Nanobody variants against the Doc toxin

The surface this nanobody covers on Doc, the death on curing toxin from Alphaproteobacteria, is made mostly of loops, together with a patch of strand and a short stretch of helix. The strands present largely aromatic and aliphatic side chains, while the loops mix methionines, leucines and histidines with charged residues.

The target sequence is: MNKYSYRIRPQADADLDNHAQVIAGDNLEVALRLYDRAQETYEMLCEMPHMGVLHNSPKPELVAVRYLPIKDFLRYLVFYRITDRTIDIIRVLHSRMDRDGWL

The starting nanobody sequence is: EVQLVESGGGLVQPGGSLTLSCAASGFTIRGNWIAWYRQAPGKKRELVAGIDPDDNPDYMDSVKGRFTISRDNAKNSVYLQMNSLRAEDTAVYYCATLLVIPGGGGYDEFAYLWGQGTLVTVSS

All structures and binding effects here are computed, and however reasonable they look, none has been measured. Numbering runs sequentially along each chain and follows no antibody scheme. Each variant is made from the best design so far, called the template, and is compared with it.

The first variant is D52L+F110L, which puts leucines in CDR2 and CDR3. The starting design has no reliable placement on the target, so neither old residue can be assigned contacts. The predicted effect is negative, and the start remains the template. The variant's placement is uncertain too, leaving no structural explanation.

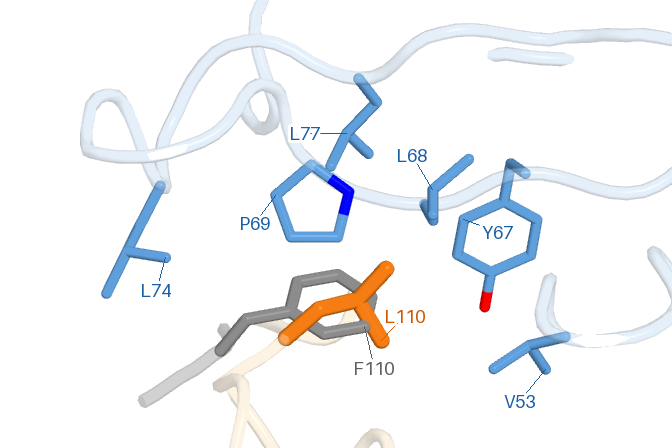
The F110L mutation, with the old side chain in gray, the new one in orange, and target residues including V53, Y67, P69 and L77 in blue. Only one of the repeated predictions is pictured each time, with dashes for its possible hydrogen bonds; the discussion ignores those that don't recur across predictions.

D52S+G103R puts a serine in CDR2 and an arginine in CDR3, again with no dependable contacts for the old residues. This is a better predicted binder, and it becomes the template. The nanobody now takes a defined position, with S52 against target H50, while R103 finds no consistent partner. The contacts do not reveal which mutation matters.

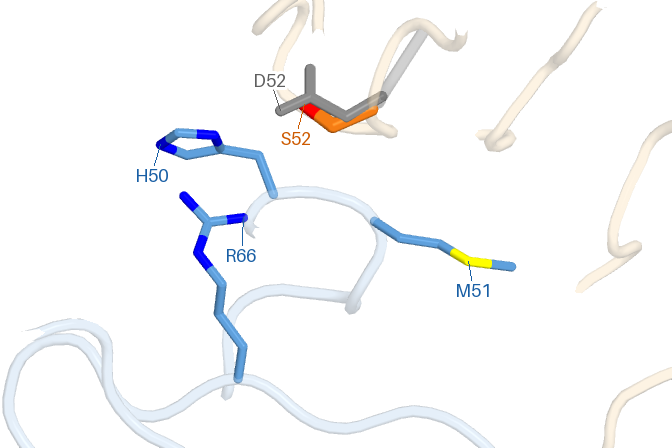
The D52S mutation beside target H50, M51 and R66.

F110L, now on its own, changes a CDR3 phenylalanine that rests on target V53, Y67, P69 and L77. The modelled interaction gets weaker, and the nanobody can no longer be placed with confidence. Leucine is still hydrophobic, so this patch probably needs the breadth or flat shape of the ring as well.

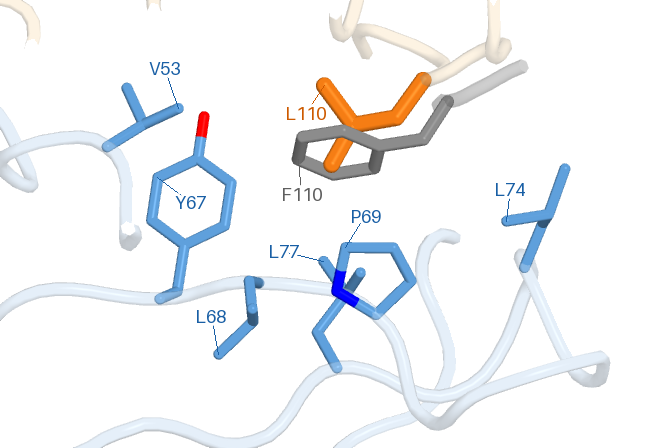
The F110L mutation among target V53, Y67, P69 and L77.

D108S removes a CDR3 carboxylate that only grazes target Y67, L77, S95 and R99. Predicted binding is essentially unchanged, and the template keeps its aspartate. The serine just reaches target S95, and the charge here seems to contribute little.

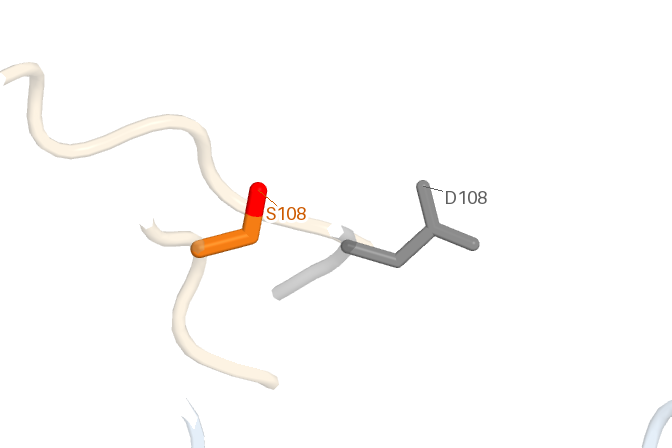
The D108S mutation, with the old binder laid onto the new pose and no target residue near enough to draw.

Y107F+F110P+A111I alters three CDR3 positions. Y107 lies along the target loop from S95 to D98, F110 covers its hydrophobic patch, and A111 brushes target L74. The combination is predicted to destabilize the complex. No reliable pose remains. Proline both removes the ring at 110 and constrains the backbone, which makes it a suspect, though the other mutations may contribute.

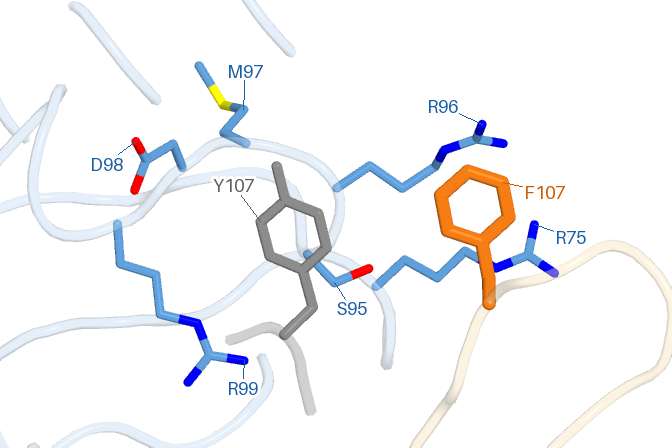
The Y107F mutation near target R75 and S95 through R99, with the variant laid onto the template's pose.

P53R+E109P+F110W involves the same phenylalanine and two peripheral residues: P53 in CDR2 skims target M51, G52 and V53, and E109 in CDR3 skims target R75 and S95. The predicted effect is strongly negative, and the binding position becomes uncertain. Tryptophan may be too large for the patch, and removing one proline while adding another could reshape both loops.

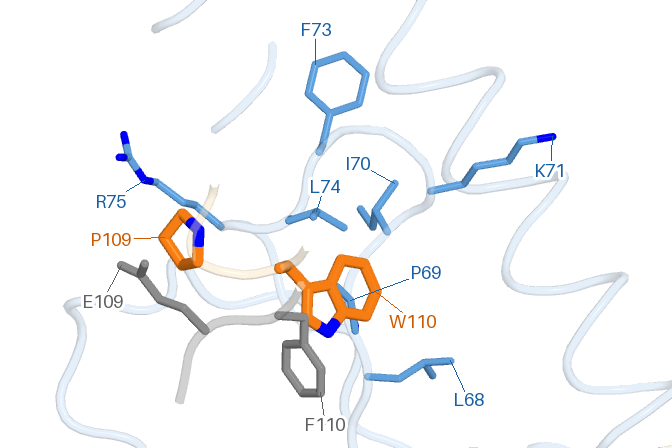
The F110W and E109P mutations near target P69, K71, L74 and R75, with the variant laid onto the template's pose.

G50L+D58K+F110W pairs the tryptophan with two CDR2 mutations. G50 lightly contacts target M48, while D58 sits against target M48, P49 and H50, hydrogen bonding to the histidine's backbone and side chain. The result is a much poorer predicted binder, with no trustworthy pose. Lysine cannot accept hydrogen bonds as aspartate does, a plausible cost that cannot be separated from the added bulk at the other two positions.

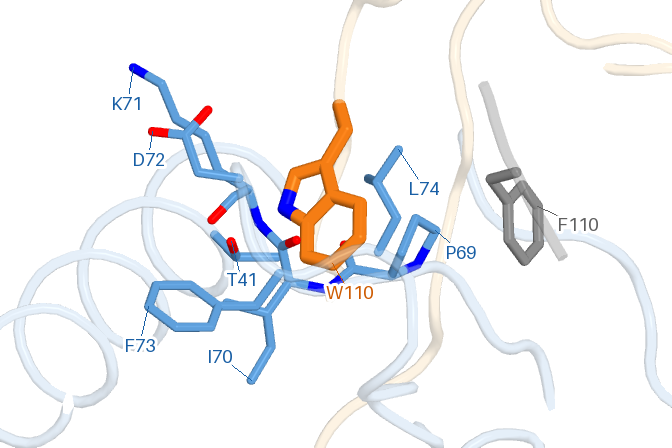
The F110W mutation near target T41 and P69 through L74, with the variant laid onto the template's pose.

In G50L+N56F+Y107D, the residues replaced are the glycine near target M48, a CDR2 asparagine against target H50, and the tyrosine along target S95 to D98. The modelled interface deteriorates. L50 meets target M51, F56 stays on target H50, and D107 contacts target R96 and forms a salt bridge with target R75. Meanwhile the binder's framework M60 leaves target E47. The new contacts apparently do not repay the lost packing, although no single mutation can be blamed.

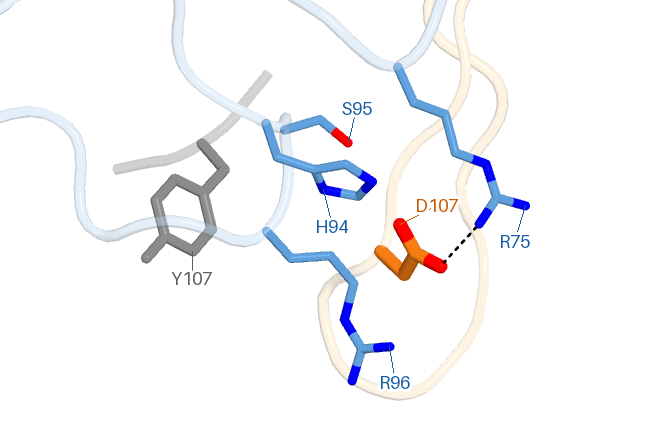
The Y107D mutation with target R75, H94, S95 and R96, the old binder laid onto the new pose.

G50Y+P53L+E109L places hydrophobic side chains at three positions in only glancing contact, near target M48, target M51 to V53, and target R75 and S95, respectively. The modelled interaction gets much weaker. Without a dependable pose the cause is unclear, though crowding at 50 and loss of the proline's restraint on CDR2 are both possible.

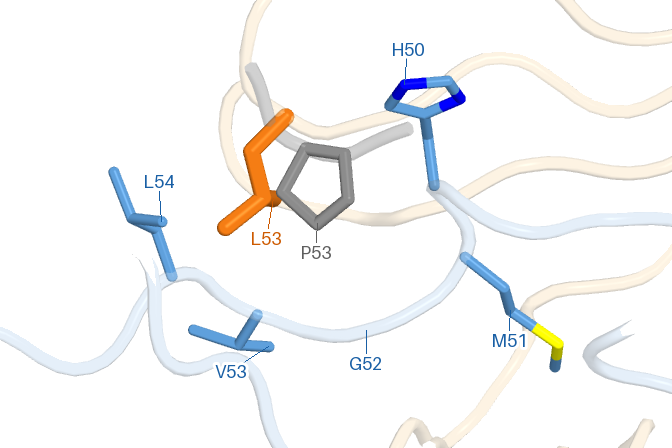
The P53L mutation beside target H50 through L54, with the variant laid onto the template's pose.

W33Y+V100Q changes a CDR1 tryptophan that lies on target M51 and a CDR3 valine with no persistent contact. The modelled interface improves, and both mutations enter the template. Y33 touches target H50 as well as M51, and Q100 reaches target V53. Elsewhere, binder Y107 gains packing and a hydrogen bond with target H55, binder S52 loses its packing against target H50, and binder R103 comes near the like-charged target R96. The gain may come from a better fit along the target loop from H50 to H55, through either mutation or both.

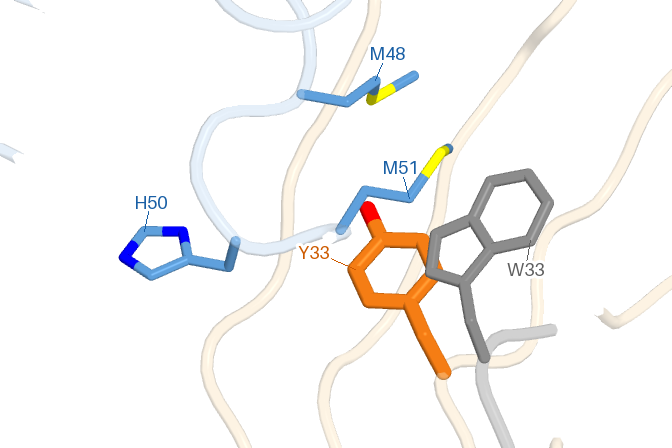
The W33Y mutation next to target M48, H50 and M51.

L98I+Y107F makes two conservative changes in CDR3. L98 rests on target P69. Y107 now sits among target H55, Y67, L77, F79, S95 and R99, hydrogen bonding to H55 and the backbone of R99, while its own backbone pairs with that of S95. The variant is a poorer predicted binder. I98 keeps target P69, and F107 keeps the backbone pairing but lies against target L77, F79, L93, S95 and L103. Losing the hydroxyl's hydrogen bonds is a likely cost, though isoleucine's different branching may also count.

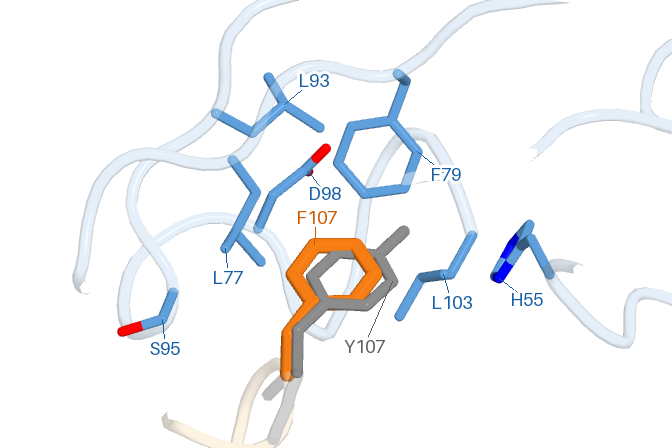
The Y107F mutation among target H55, L77, F79, L93, S95 and L103.

Y59V+L98R+Y107F changes the same two residues along with Y59, a CDR2 tyrosine at the fringe of target E47 and M48. The predicted effect is neutral, so the template stays. F107 again lacks the hydroxyl's bonds, but R98 retains target P69 and adds packing with target M51 and a hydrogen bond to its backbone. Binder E109 gains a salt bridge to target R96, while binder Y112 loses a hydrogen bond to the backbone of target D72. Gains and losses may roughly cancel.

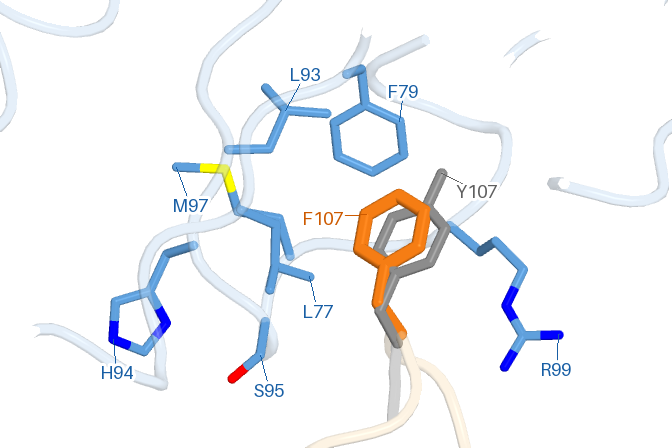
The Y107F mutation among target L77, F79, L93, S95 and R99.

S52D returns the starting aspartate to CDR2, where the serine now makes only marginal contact with target H50. The mutation is predicted to stabilize the complex and is carried forward. D52 settles against target H50 and forms a salt bridge with target R66, which probably explains the gain. The earlier benefit of D52S+G103R may therefore have come from the arginine, or the value of aspartate may depend on the mutations adopted since.

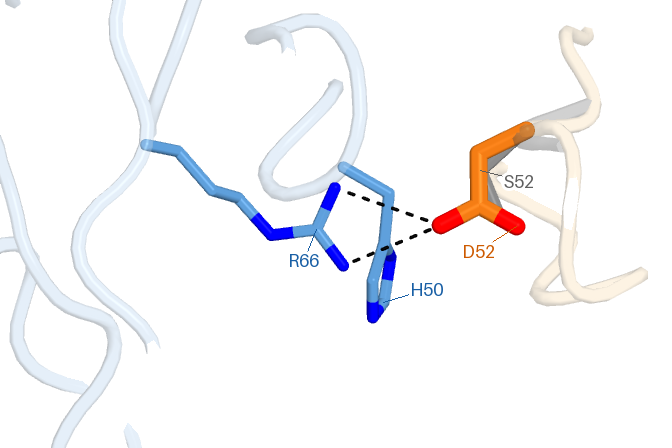
The S52D mutation with target H50 and R66.

Y33H+Y59G replaces the tyrosine on target H50 and M51 and the one bordering target E47 and M48. The modelled interface deteriorates sharply. H33 holds only target M51, and G59 remains peripheral. The binder's framework L47 also loses target M51, and binder Y107 loses its hydrogen bond to target H55 and its packing with target Y67. A smaller ring at 33 and a more flexible backbone at 59 could each loosen the nanobody's seating.

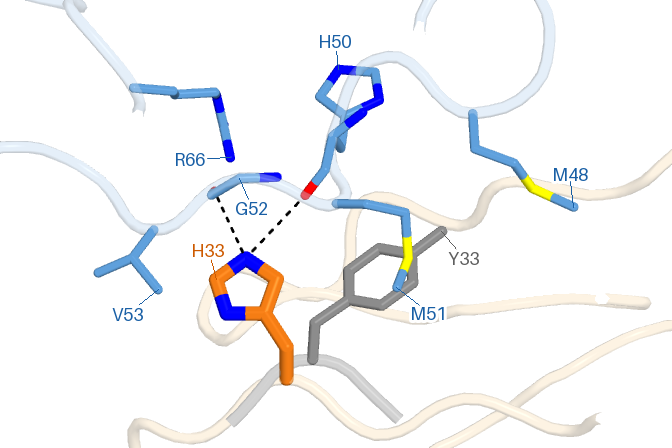
The Y33H mutation near target M48, H50, M51, V53 and R66.

D58L exchanges the aspartate that contacts target M48, P49 and H50, and hydrogen bonds to that histidine, for a nonpolar residue of similar shape. The modelled interaction gets weaker. L58 lies instead against target M44, E47 and M48. Binder Y33 trades target H50 for M48, and binder L47 loses target M48 and M51. Since this is a single mutation, it suggests that the carboxylate's hydrogen bonds keep this side of the interface in register.

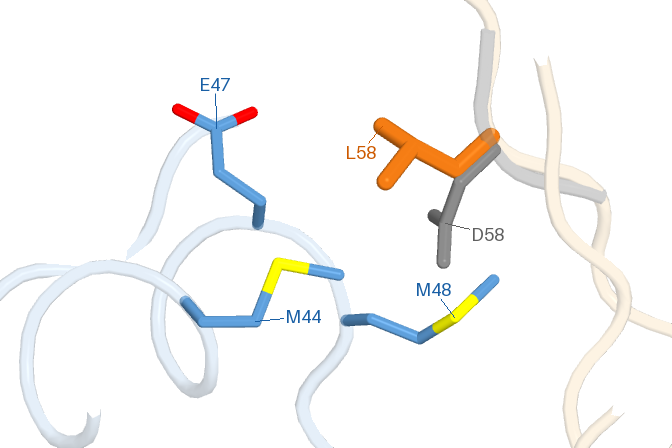
The D58L mutation with target M44, E47 and M48, the old binder laid onto the new pose.

R103Y+Y112D changes two CDR3 residues. R103 sits close to the like charges of target R75 and R96, and Y112 lies on target L74 while hydrogen bonding to the backbone of target D72. The pair is predicted to destabilize the complex markedly. Y103 contacts target R96 and binder E109 gains a salt bridge to it, but D112 hardly reaches target L74. Binder M60 comes away from target E47 and M48, and binder Y107 loses its bond to target H55. Either the tyrosine at 112 outweighs any relief of repulsion, or R103 helps in a way its contacts do not show.

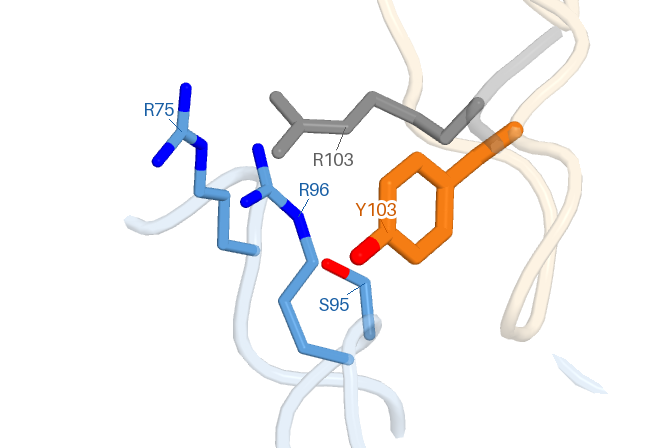
The R103Y mutation beside target R75, S95 and R96.

D54L+D55R+E109D alters three acidic residues. In CDR2, D54 grazes target L54 and D55 has no regular partner, while E109 in CDR3 forms a salt bridge with target R75. The predicted effect is positive, and all three mutations join the template. The binder's new L54 nestles against the target's L54, R55 makes no lasting contact, and D109 gives up the salt bridge and just brushes target S95. The leucine pairing is the most visible explanation, though the altered charge or the shorter side chain at 109 could contribute.

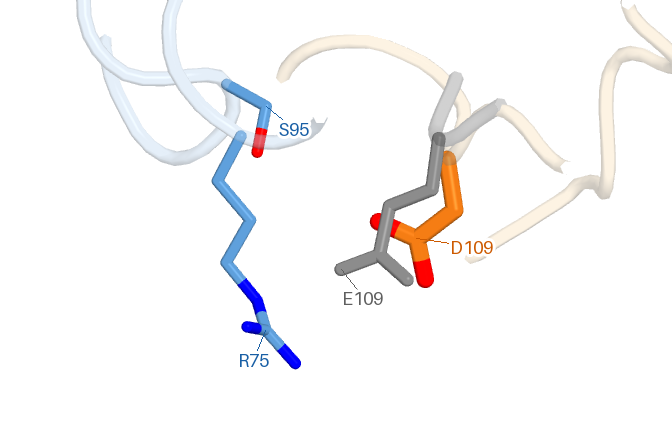
The E109D mutation near target R75 and S95.

F110D+Y112W changes the phenylalanine on target V53, Y67, P69 and L77 and the tyrosine on target L74. This gives a far poorer predicted binder. The nanobody shifts, leaving D110 in faint contact with target L74 and W112 on target M51, while binder Y107 loses target H55. A carboxylate is poorly suited to a hydrophobic patch and is a probable cause, although the larger ring at 112 may share the responsibility.

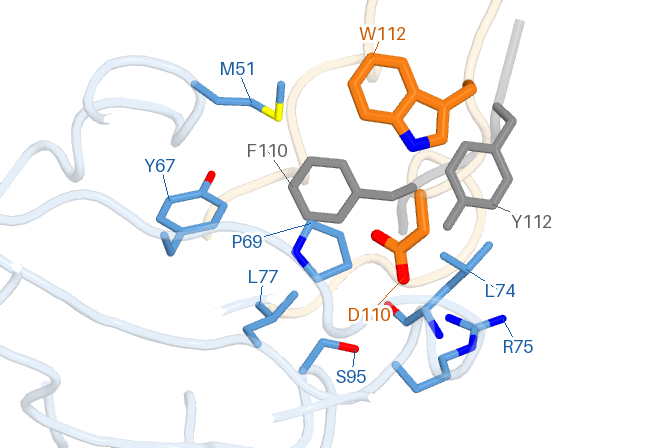
The F110D and Y112W mutations with target M51, Y67, P69, L74 and L77.

D52E+N56D lengthens the aspartate paired with target R66 and adds a charge at 56, where the asparagine, like D52, lies against target H50. The modelled interaction becomes much weaker. The nanobody adopts a different pose in which E52 keeps the salt bridge but loses the packing with target H50, and D56 has no stable contact. The salt bridge alone appears insufficient, and either the extra length or the additional acid may spoil the fit around the histidine.

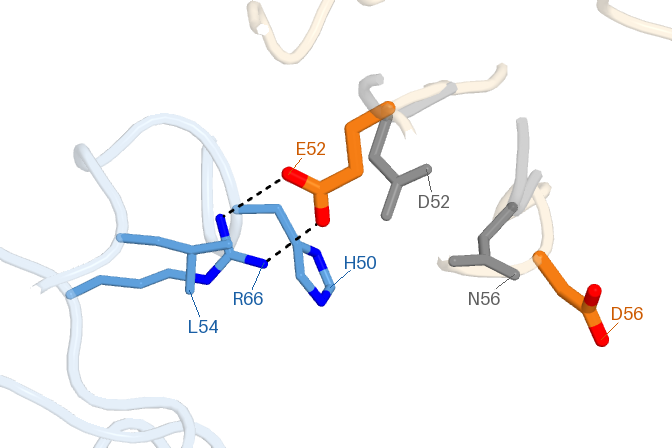
The D52E and N56D mutations with target H50, L54 and R66, the old binder laid onto the new pose.

The best design overall is the template produced by D54L+D55R+E109D. It differs from the start by W33Y+D54L+D55R+V100Q+G103R+E109D and is a far better predicted binder, with a confidently modelled interface.

Its sequence is: EVQLVESGGGLVQPGGSLTLSCAASGFTIRGNYIAWYRQAPGKKRELVAGIDPLRNPDYMDSVKGRFTISRDNAKNSVYLQMNSLRAEDTAVYYCATLLQIPRGGGYDDFAYLWGQGTLVTVSS

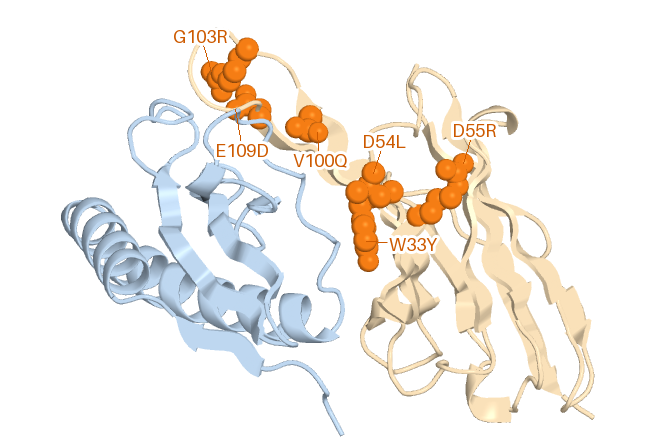
The whole final complex, with the target in pale blue, the binder in pale orange, and side chains that differ from the start as orange spheres.

The predictions favor a binder that surrounds target H50 with closely fitted polar and aromatic side chains. Single mutations support an aspartate at binder position 58, to hydrogen bond with that histidine, and another at 52, to lie against it while pairing with target R66. Binder Y33 and N56 complete this cluster, though the evidence for them comes from combined mutations. Alongside it, the binder's framework L47 and M60 cover the methionine-rich surface around target M48, binder Q100 meets target V53, and a leucine at 54 meets target L54.

In CDR3, the predictions favor aromatic residues over the target's hydrophobic strands and neighboring loops. Phenylalanine at 110, on target V53, Y67, P69 and L77, has the clearest support, since even leucine falls short. Tyrosine at 107 supplies both packing and a hydrogen bond to target H55, and tyrosine at 112 covers target L74. Position 108 tolerates serine, and a salt bridge from 109 appears dispensable. The changes to avoid, on the computed evidence, are replacing F110 or D58 and, less certainly because they come only in combinations, adding bulk at 50, replacing P53, lengthening D52, and putting prolines in CDR3 or acids in place of its contacting aromatic rings.